Nanobody variants against a Clostridium LuxR family transcriptional regulator

Target sequence: MDGTSKKQIIKEYKQREIEMGIIRIYNTITGYCFVDISNNLYKPFEGIKFQLELGRFKSKQLQKDWNIYGQEPFKFDVVEKLKIDEDATNKQDKDDLEELLQLWISSQGENLKLYD

Starting nanobody (VHH): QVQLQESGGGLVQPGGSLRLSCAASGFTFRDYIMSWVRQAPGEGREWVSYIGRSDRVTYYADSVKGRFTIARDNVKNTLYLLMDSLKSDDTAVYYCARIRIIIRKGRAAPKVEVWGQGTQVTVSS

A model of the two together, with the target as the first chain:
């Protein structure tokens, strides 16, 4: 039977577009937010929530507030997506994500409160 | 000398479209973040859109998102703003700007390094 079908399925999976962008965790009590780049927007908060539950998250200020308030007052969203360029290298993607992050921060105005 | 020269403004009916152009000269255009800023009569300046050094890095104010498209042509050293579904609230002088993002203590703010002279867009029934 035809082995082309398996190869075609694998090829289509490898060519599947992976969304990238800027993620945000917003503390509705304090107004502080954590923002970061993500090179994979599939379930982008699951690893972060795991680190926060273990007390291992890289932002010590966010970790402290998480311990105090628990998860409920935090909102999780994707605030910007990077347009896909199939020809871009991983380095180009990272550079563009960093630029997108800086543009997003600059657009939020002077009252933006950022976790470390 | 560093110059930004806008064109393409004019009078248009609501629901209409315009394309603004900004010819850049005197600097290496592809190395800079560019923006469109508008000023309606009697009002302050409003950021409309930004485009990064990479043209896939874009940002739009909520008031224009879905209707306006920013683009750059690094071969022709030209910045564009494609404006669709125009409303009377879009009436303003539109400025091309070269900007730099200033980062201090985790904050980022835009600083305009070079302004264009502006082009008038009037949306009137």
């Amino acid at each position: 039977m035809d082995g082309t079908s398996k190869k075609q399925i694998i090829k289509e999976y490898k060519q599947r577009e992976i969304e990238m962008g800027i993620i945000r965790i917003y503390n509705t009590i304090t107004g502080y937010c954590f923002v970061d780049i993500s090179n994979n927007l599939y379930k982008p908060f699951e690893g972060i929530k795991f680190q926060l539950e273990l007390g291992r998250f890289k932002s010590k200020q966010l970790q402290k507030d998480w311990n105090i308030y628990g998860q409920e007052p935090f909102k999780f969203d994707v605030v910007e997506k990077l347009k896909i360029d199939e020809d871009a290298t991983n380095k180009q993607d990272k550079d563009d994500l960093e630029e997108l992050l800086q543009l997003w921060i600059s657009s939020q105005g002077e009252n933006l409160k950022l976790y470390d | 000398q560093v110059q930004l020269q806008e064109s393409g403004g004019g009078l248009v009916q609501p629901g209409g479209s315009l394309r603004l152009s900004c010819a850049a000269s005197g600097f290496t255009f592809r190395d800079y973040i560019m923006s469109w800023v508008r000023q309606a009569p009697g009002e302050g300046r409003e950021w409309v859109s930004y485009i990064g050094r990479s043209d896939r890095v874009t940002y739009y104010a909520d008031s224009v998102k879905g209707r306006f498209t920013i683009a750059r042509d690094n071969v022709k050293n030209t910045l564009y703003l494609l404006m669709d579904s125009l409303k009377s609230d879009d009436t303003a002088v539109y400025y091309c700007a070269r900007i730099r993002i200033i980062i201090r203590k985790g904050r980022a703010a835009p600083k305009v390094e070079v302004w264009g002279q502006g082009t008038q867009v009037t949306v009137s029934s």

The site centred on a helical stretch of the target carrying acidic Asp93, Asp96 and Glu99, hydrophobic Leu100, Leu103 and Ile105, and polar Ser106. The nanobody's CDR2 faced the acidic end and the loop around target Lys83, CDR1 met the middle, and CDR3 reached the far end and the following loop. Numbering is sequential along each chain and follows no antibody scheme. All structures and effects on binding were computed, not measured. Each step was compared with the parent sequence, the best design up to that point.

1. Val57His replaced a CDR2 valine that rested against target Asp96, Glu99, Leu100 and Leu103. The variant ranked far lower and was dropped. No reliable binding geometry emerged, so its contacts could not be read; the larger, more polar ring may not have fitted against the helix.

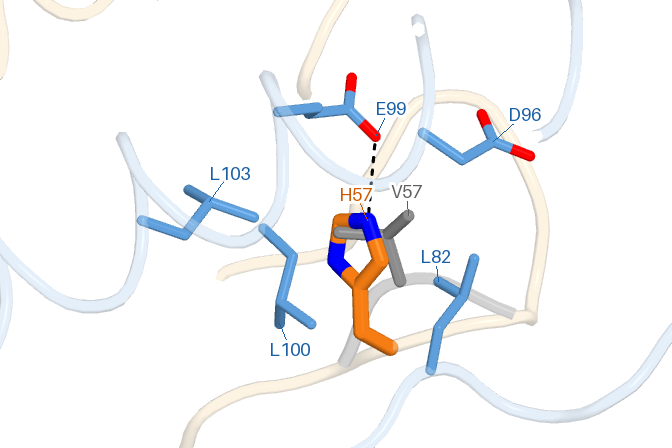
Val57His with target Asp96, Glu99, Leu100 and Leu103, showing the old side chain in gray, the new one in orange and target residues in blue. In every panel, a dashed line is a polar contact in that particular model; the discussion ignores those that don't recur across predictions.

2. Ala108Pro changed a CDR3 alanine in contact with target Ile105 and Ser106. The replacement was predicted to be beneficial and entered the parent sequence. Proline kept both contacts and added target Gln102, while binder Arg107 settled against target Leu112 and binder Tyr59 lost its hydrogen bond to target Ser107. The ring probably supplied extra surface and stiffened the loop.

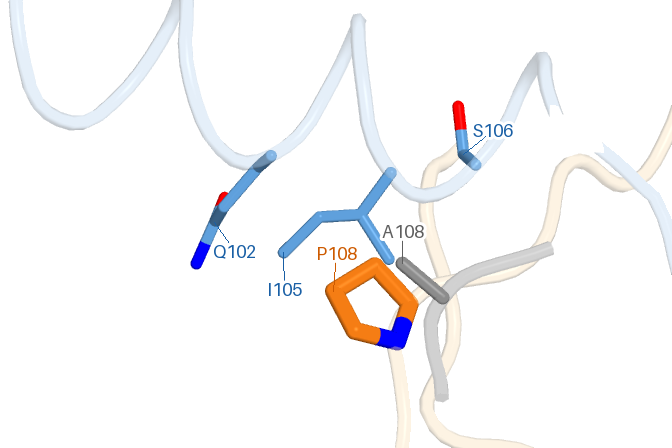
Ala108Pro beside target Gln102, Ile105 and Ser106.

3. Asp55Pro removed a CDR2 aspartate that only grazed target Lys83. Computed binding went up, and the proline was kept. It made no lasting target contact, although binder Tyr59 gained contact with target Glu80 and binder Val57 lost target Leu103. The contacts did not clearly explain the gain; a more rigid turn, or less negative charge near an acidic surface, may have helped.

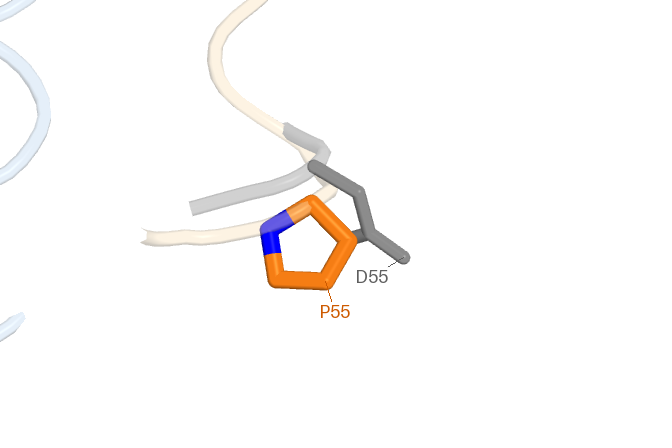
Asp55Pro, with no target residue near enough to be drawn.

4. Lys105Gly removed a CDR3 side chain that brushed target Glu110. The change was predicted to be neutral and was not retained. Glycine had no consistent partner, and binder Ile101 lost contact with target Leu103. The lysine had apparently contributed little.

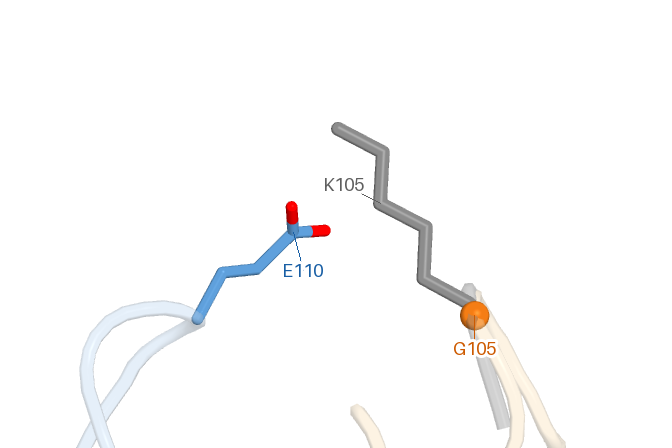
Lys105Gly near target Glu110.

5. Tyr59Leu and Pro110Ala were made together. The CDR2 tyrosine had lain against target Glu80, Trp104 and Ser107 and hydrogen-bonded to target Gln108; the CDR3 proline had contacted target Ser106. The pair ranked higher, and both were carried forward. Leucine met target Glu80, Leu103 and Trp104, whereas alanine only skimmed target Ser106. Binder Trp47, in the framework, gained contact with target Ser107 and binder Pro108 with target Gln102, while binder Ile101 lost target Leu103. Leucine may have suited the hydrophobic patch better, but neither replacement was tested alone.

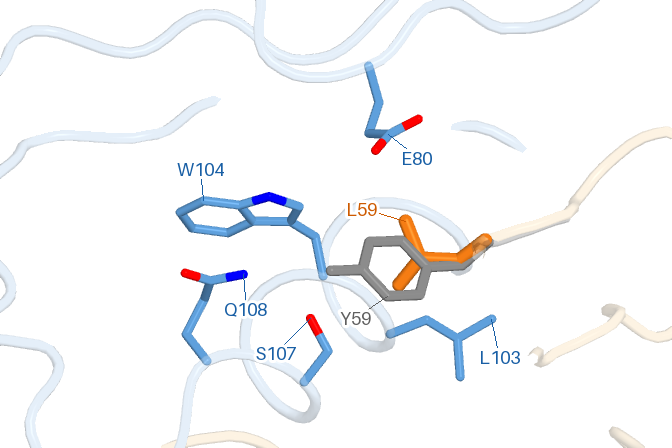
Tyr59Leu among target Glu80, Leu103, Trp104, Ser107 and Gln108.

6. Arg107Tyr exchanged a CDR3 arginine that touched target Ile105 and Leu114 and hydrogen-bonded to the backbone of target Leu112. Computed binding stayed about level, and the parent sequence stood. Tyrosine leaned on target Leu114 and hydrogen-bonded to its backbone, plausibly trading one hold on that loop for a comparable one.

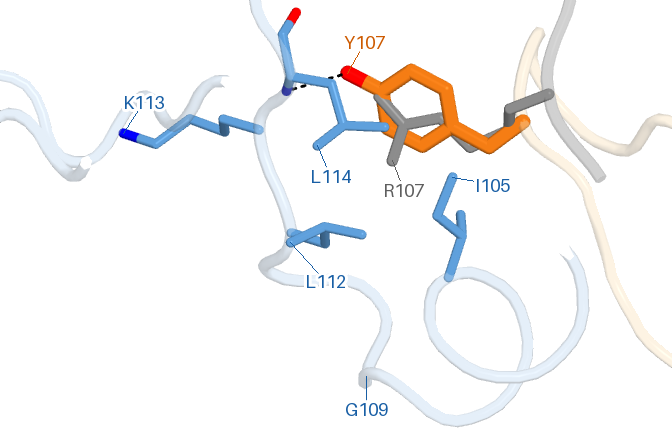
Arg107Tyr with target Ile105, Leu112 and Leu114.

7. Arg56Phe was combined with Ala110Ser. The CDR2 arginine had formed salt bridges with target Asp93 and Asp96, hydrogen-bonded to the target's Lys83 backbone and lain along its Leu82, Lys83, Asp85 and Asp96. The alanine had scarcely reached target Ser106. The predicted effect was negative, and neither was kept. Phenylalanine contacted target Lys83, Ile84 and Asp85 with none of those polar bonds, while serine remained as peripheral as alanine. Losing the charge pairs was the likelier cause, though it was not isolated.

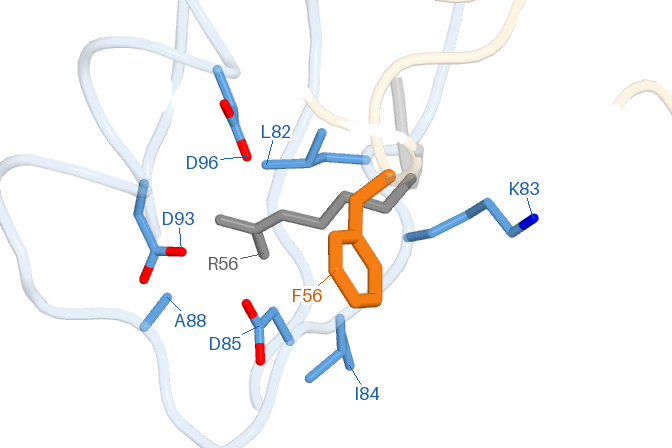
Arg56Phe with target Lys83, Ile84, Asp85, Asp93 and Asp96.

8. Ile33Leu altered a CDR1 residue lying against target Glu99 and Leu103. It was predicted to be tolerated, without gain, so isoleucine stayed. Leucine retained only target Glu99, suggesting that the other contact was dispensable at this position.

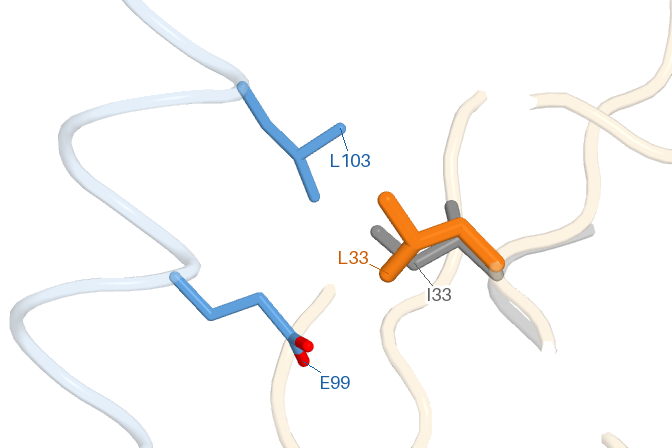
Ile33Leu next to target Glu99 and Leu103.

9. Gly52Arg put a long, charged side chain on a CDR2 glycine that had marginal contact with target Glu99. Computed binding went down sharply, and the variant was discarded. Arginine formed a salt bridge with target Glu99, hydrogen-bonded to that residue's backbone and to target Gln102, and contacted target Leu103. However, target Glu99 lost both its contact with binder Ile33 and its hydrogen bond from the backbone of binder Arg53. The added bulk probably unseated the loop, at a cost the new bonds could not repay.

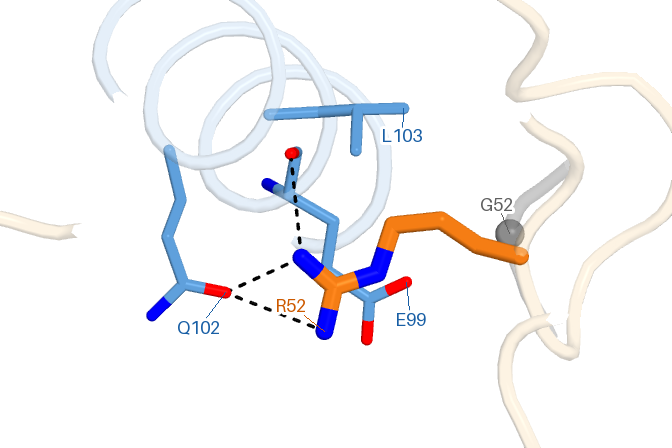
Gly52Arg with target Glu99, Gln102 and Leu103.

10. Gly52Ile placed a branched hydrophobic residue at the same position, just within reach of target Glu99. It was predicted to be strongly deleterious, and glycine remained. Isoleucine pressed on target Glu99, but the backbone hydrogen bond from binder Arg53 again disappeared, and binder Ile101 lost target Gln102. The similar result with such different chemistry pointed to size as the problem.

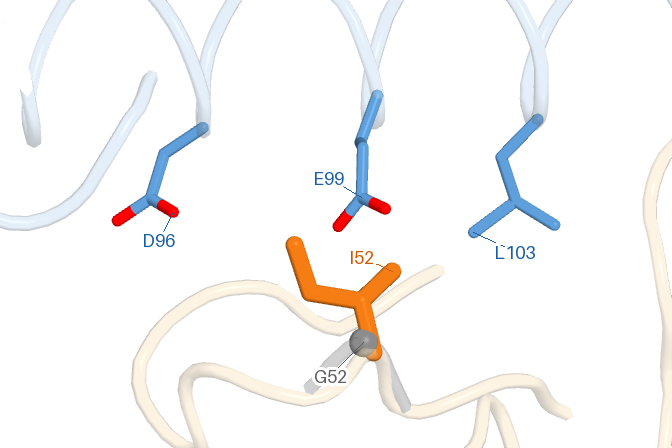
Gly52Ile with target Asp96, Glu99 and Leu103.

11. Arg56Asn and Val57Leu changed adjacent CDR2 residues. Arginine had linked the target's Lys83 loop with its Asp93 and Asp96, and valine had sat on target Asp96 and Leu100. The variant ranked far lower and was set aside. Asparagine preserved the hydrogen bond to the target's Lys83 backbone but neither salt bridge. Leucine spread over target Leu82, Asp96, Glu99 and Leu100, and binder Ile101 regained target Leu103. Lost charge, crowding by leucine, or both could have been responsible.

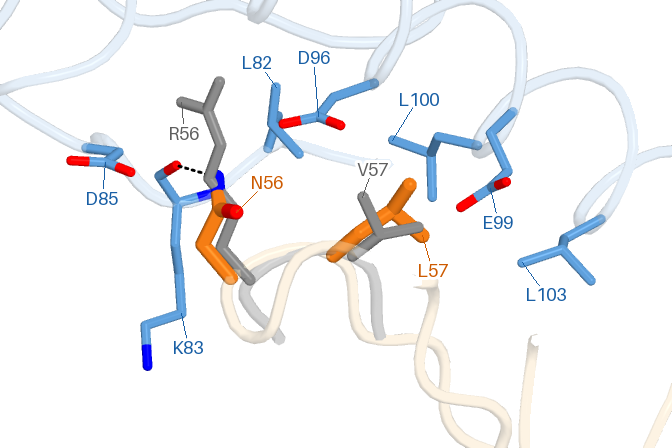
Arg56Asn and Val57Leu with target Leu82, Lys83, Asp96, Glu99 and Leu100.

12. Ala109Ile enlarged a CDR3 residue whose backbone hydrogen-bonded to target Ser106. The ranking hardly moved, and the parent sequence was unchanged. Isoleucine lost the bond and made only glancing contact with that serine, so the bond did not appear essential.

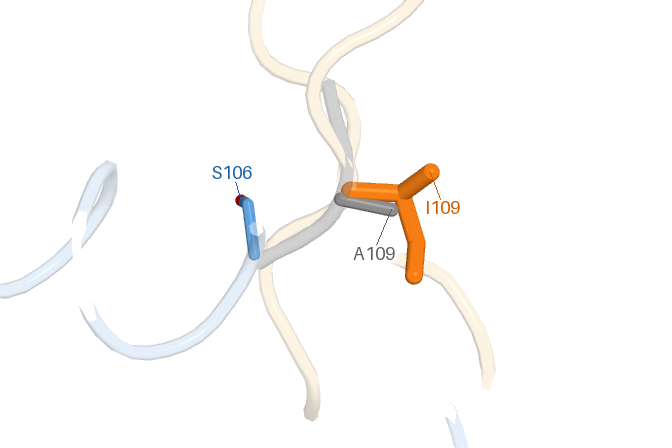
Ala109Ile beside target Ser106.

13. Ile33Arg was paired with Ala109Asn. Isoleucine had touched target Glu99 and Leu103, and the alanine backbone had bonded to target Ser106. Together they were predicted to be neutral and were not adopted. Arginine made a salt bridge with target Glu99 but lost target Leu103, asparagine kept the backbone bond, and binder Tyr50 gained target Ser107. The new charge pair may only have offset the lost hydrophobic contact and the cost of shedding water.

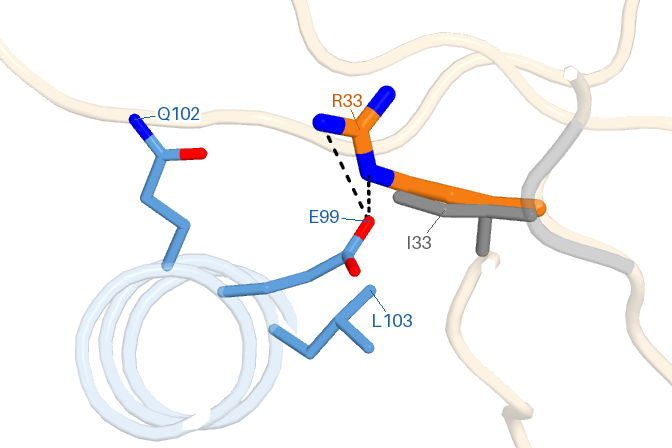
Ile33Arg with target Glu99, Gln102 and Leu103.

14. Ser54Thr and Arg104Ser replaced a CDR2 serine hydrogen-bonded to target Asp96 and a CDR3 arginine salt-bridged to target Glu110. The predicted effect was negligible, and neither was carried forward. Threonine kept the hydrogen bond, nestled against target Asp96 and added a bond to target Gln92; binder Ser104 had no stable contact. A gain and a loss may have cancelled, or both may have mattered little.

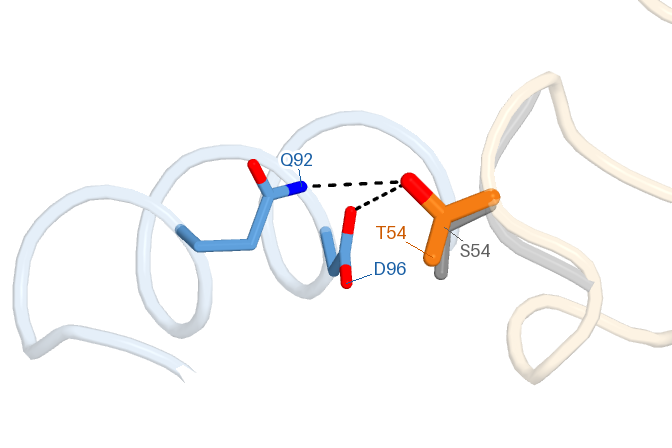
Ser54Thr near target Gln92 and Asp96.

15. Gly52Leu was made with Arg53Asn in CDR2. Glycine had lightly touched target Glu99, which the arginine had held through a salt bridge and a backbone hydrogen bond. The combination was predicted to be damaging and was rejected. Leucine contacted target Glu99 and Leu103, but asparagine made neither bond. Binder Ile33 also lost target Glu99, and binder Ile101 lost target Gln102. This resembled the other Gly52 replacements, although removing the arginine may have contributed.

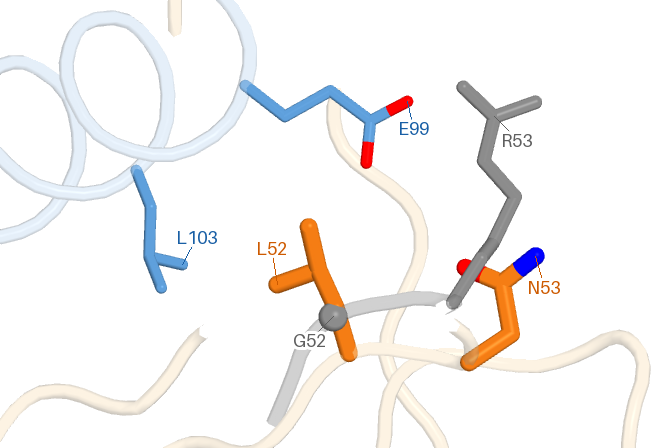
Gly52Leu and Arg53Asn with target Glu99 and Leu103.

The best design was the one from step 5, carrying Asp55Pro, Tyr59Leu, Ala108Pro and Pro110Ala. It ranked far higher than the starting nanobody, and its interface was predicted with confidence.

Final sequence: QVQLQESGGGLVQPGGSLRLSCAASGFTFRDYIMSWVRQAPGEGREWVSYIGRSPRVTLYADSVKGRFTIARDNVKNTLYLLMDSLKSDDTAVYYCARIRIIIRKGRPAAKVEVWGQGTQVTVSS

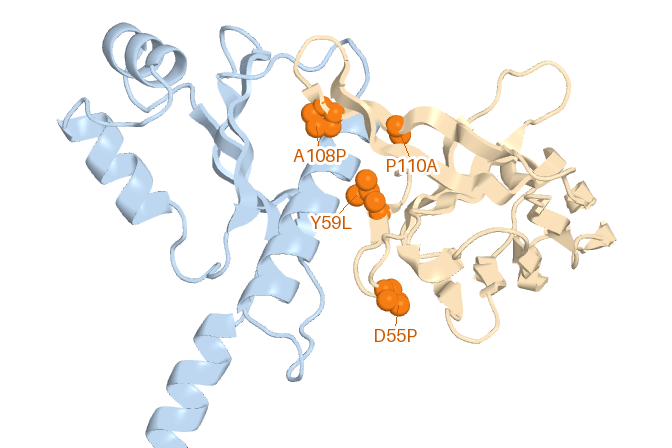
The final complex, with the target in pale blue, the binder in pale orange and side chains differing from the start as orange spheres.

Against this target, the predictions favored a close-fitting CDR2 that complemented the acidic helix. Binder Arg56 paired with target Asp93 and Asp96, binder Arg53 with target Glu99, and a small hydroxyl residue at binder position 54 bonded to target Asp96. Beside them, binder Val57 covered target Leu100, while binder Ile33, Tyr50 and Leu59 gathered around target Leu103. Prolines at binder positions 55 and 108 were each favored, as was Leu59 together with Ala110. Binder positions 33, 104, 105, 107 and 109 accepted the replacements tried with little predicted effect.

The predictions argued against bulk at binder Gly52 and, less cleanly because paired replacements were involved, against enlarging binder Val57 or giving up binder Arg53 or Arg56. They favored positive charge facing the target's acids, compact hydrophobic side chains on its leucines, and a glycine where the CDR2 backbone approached the helix.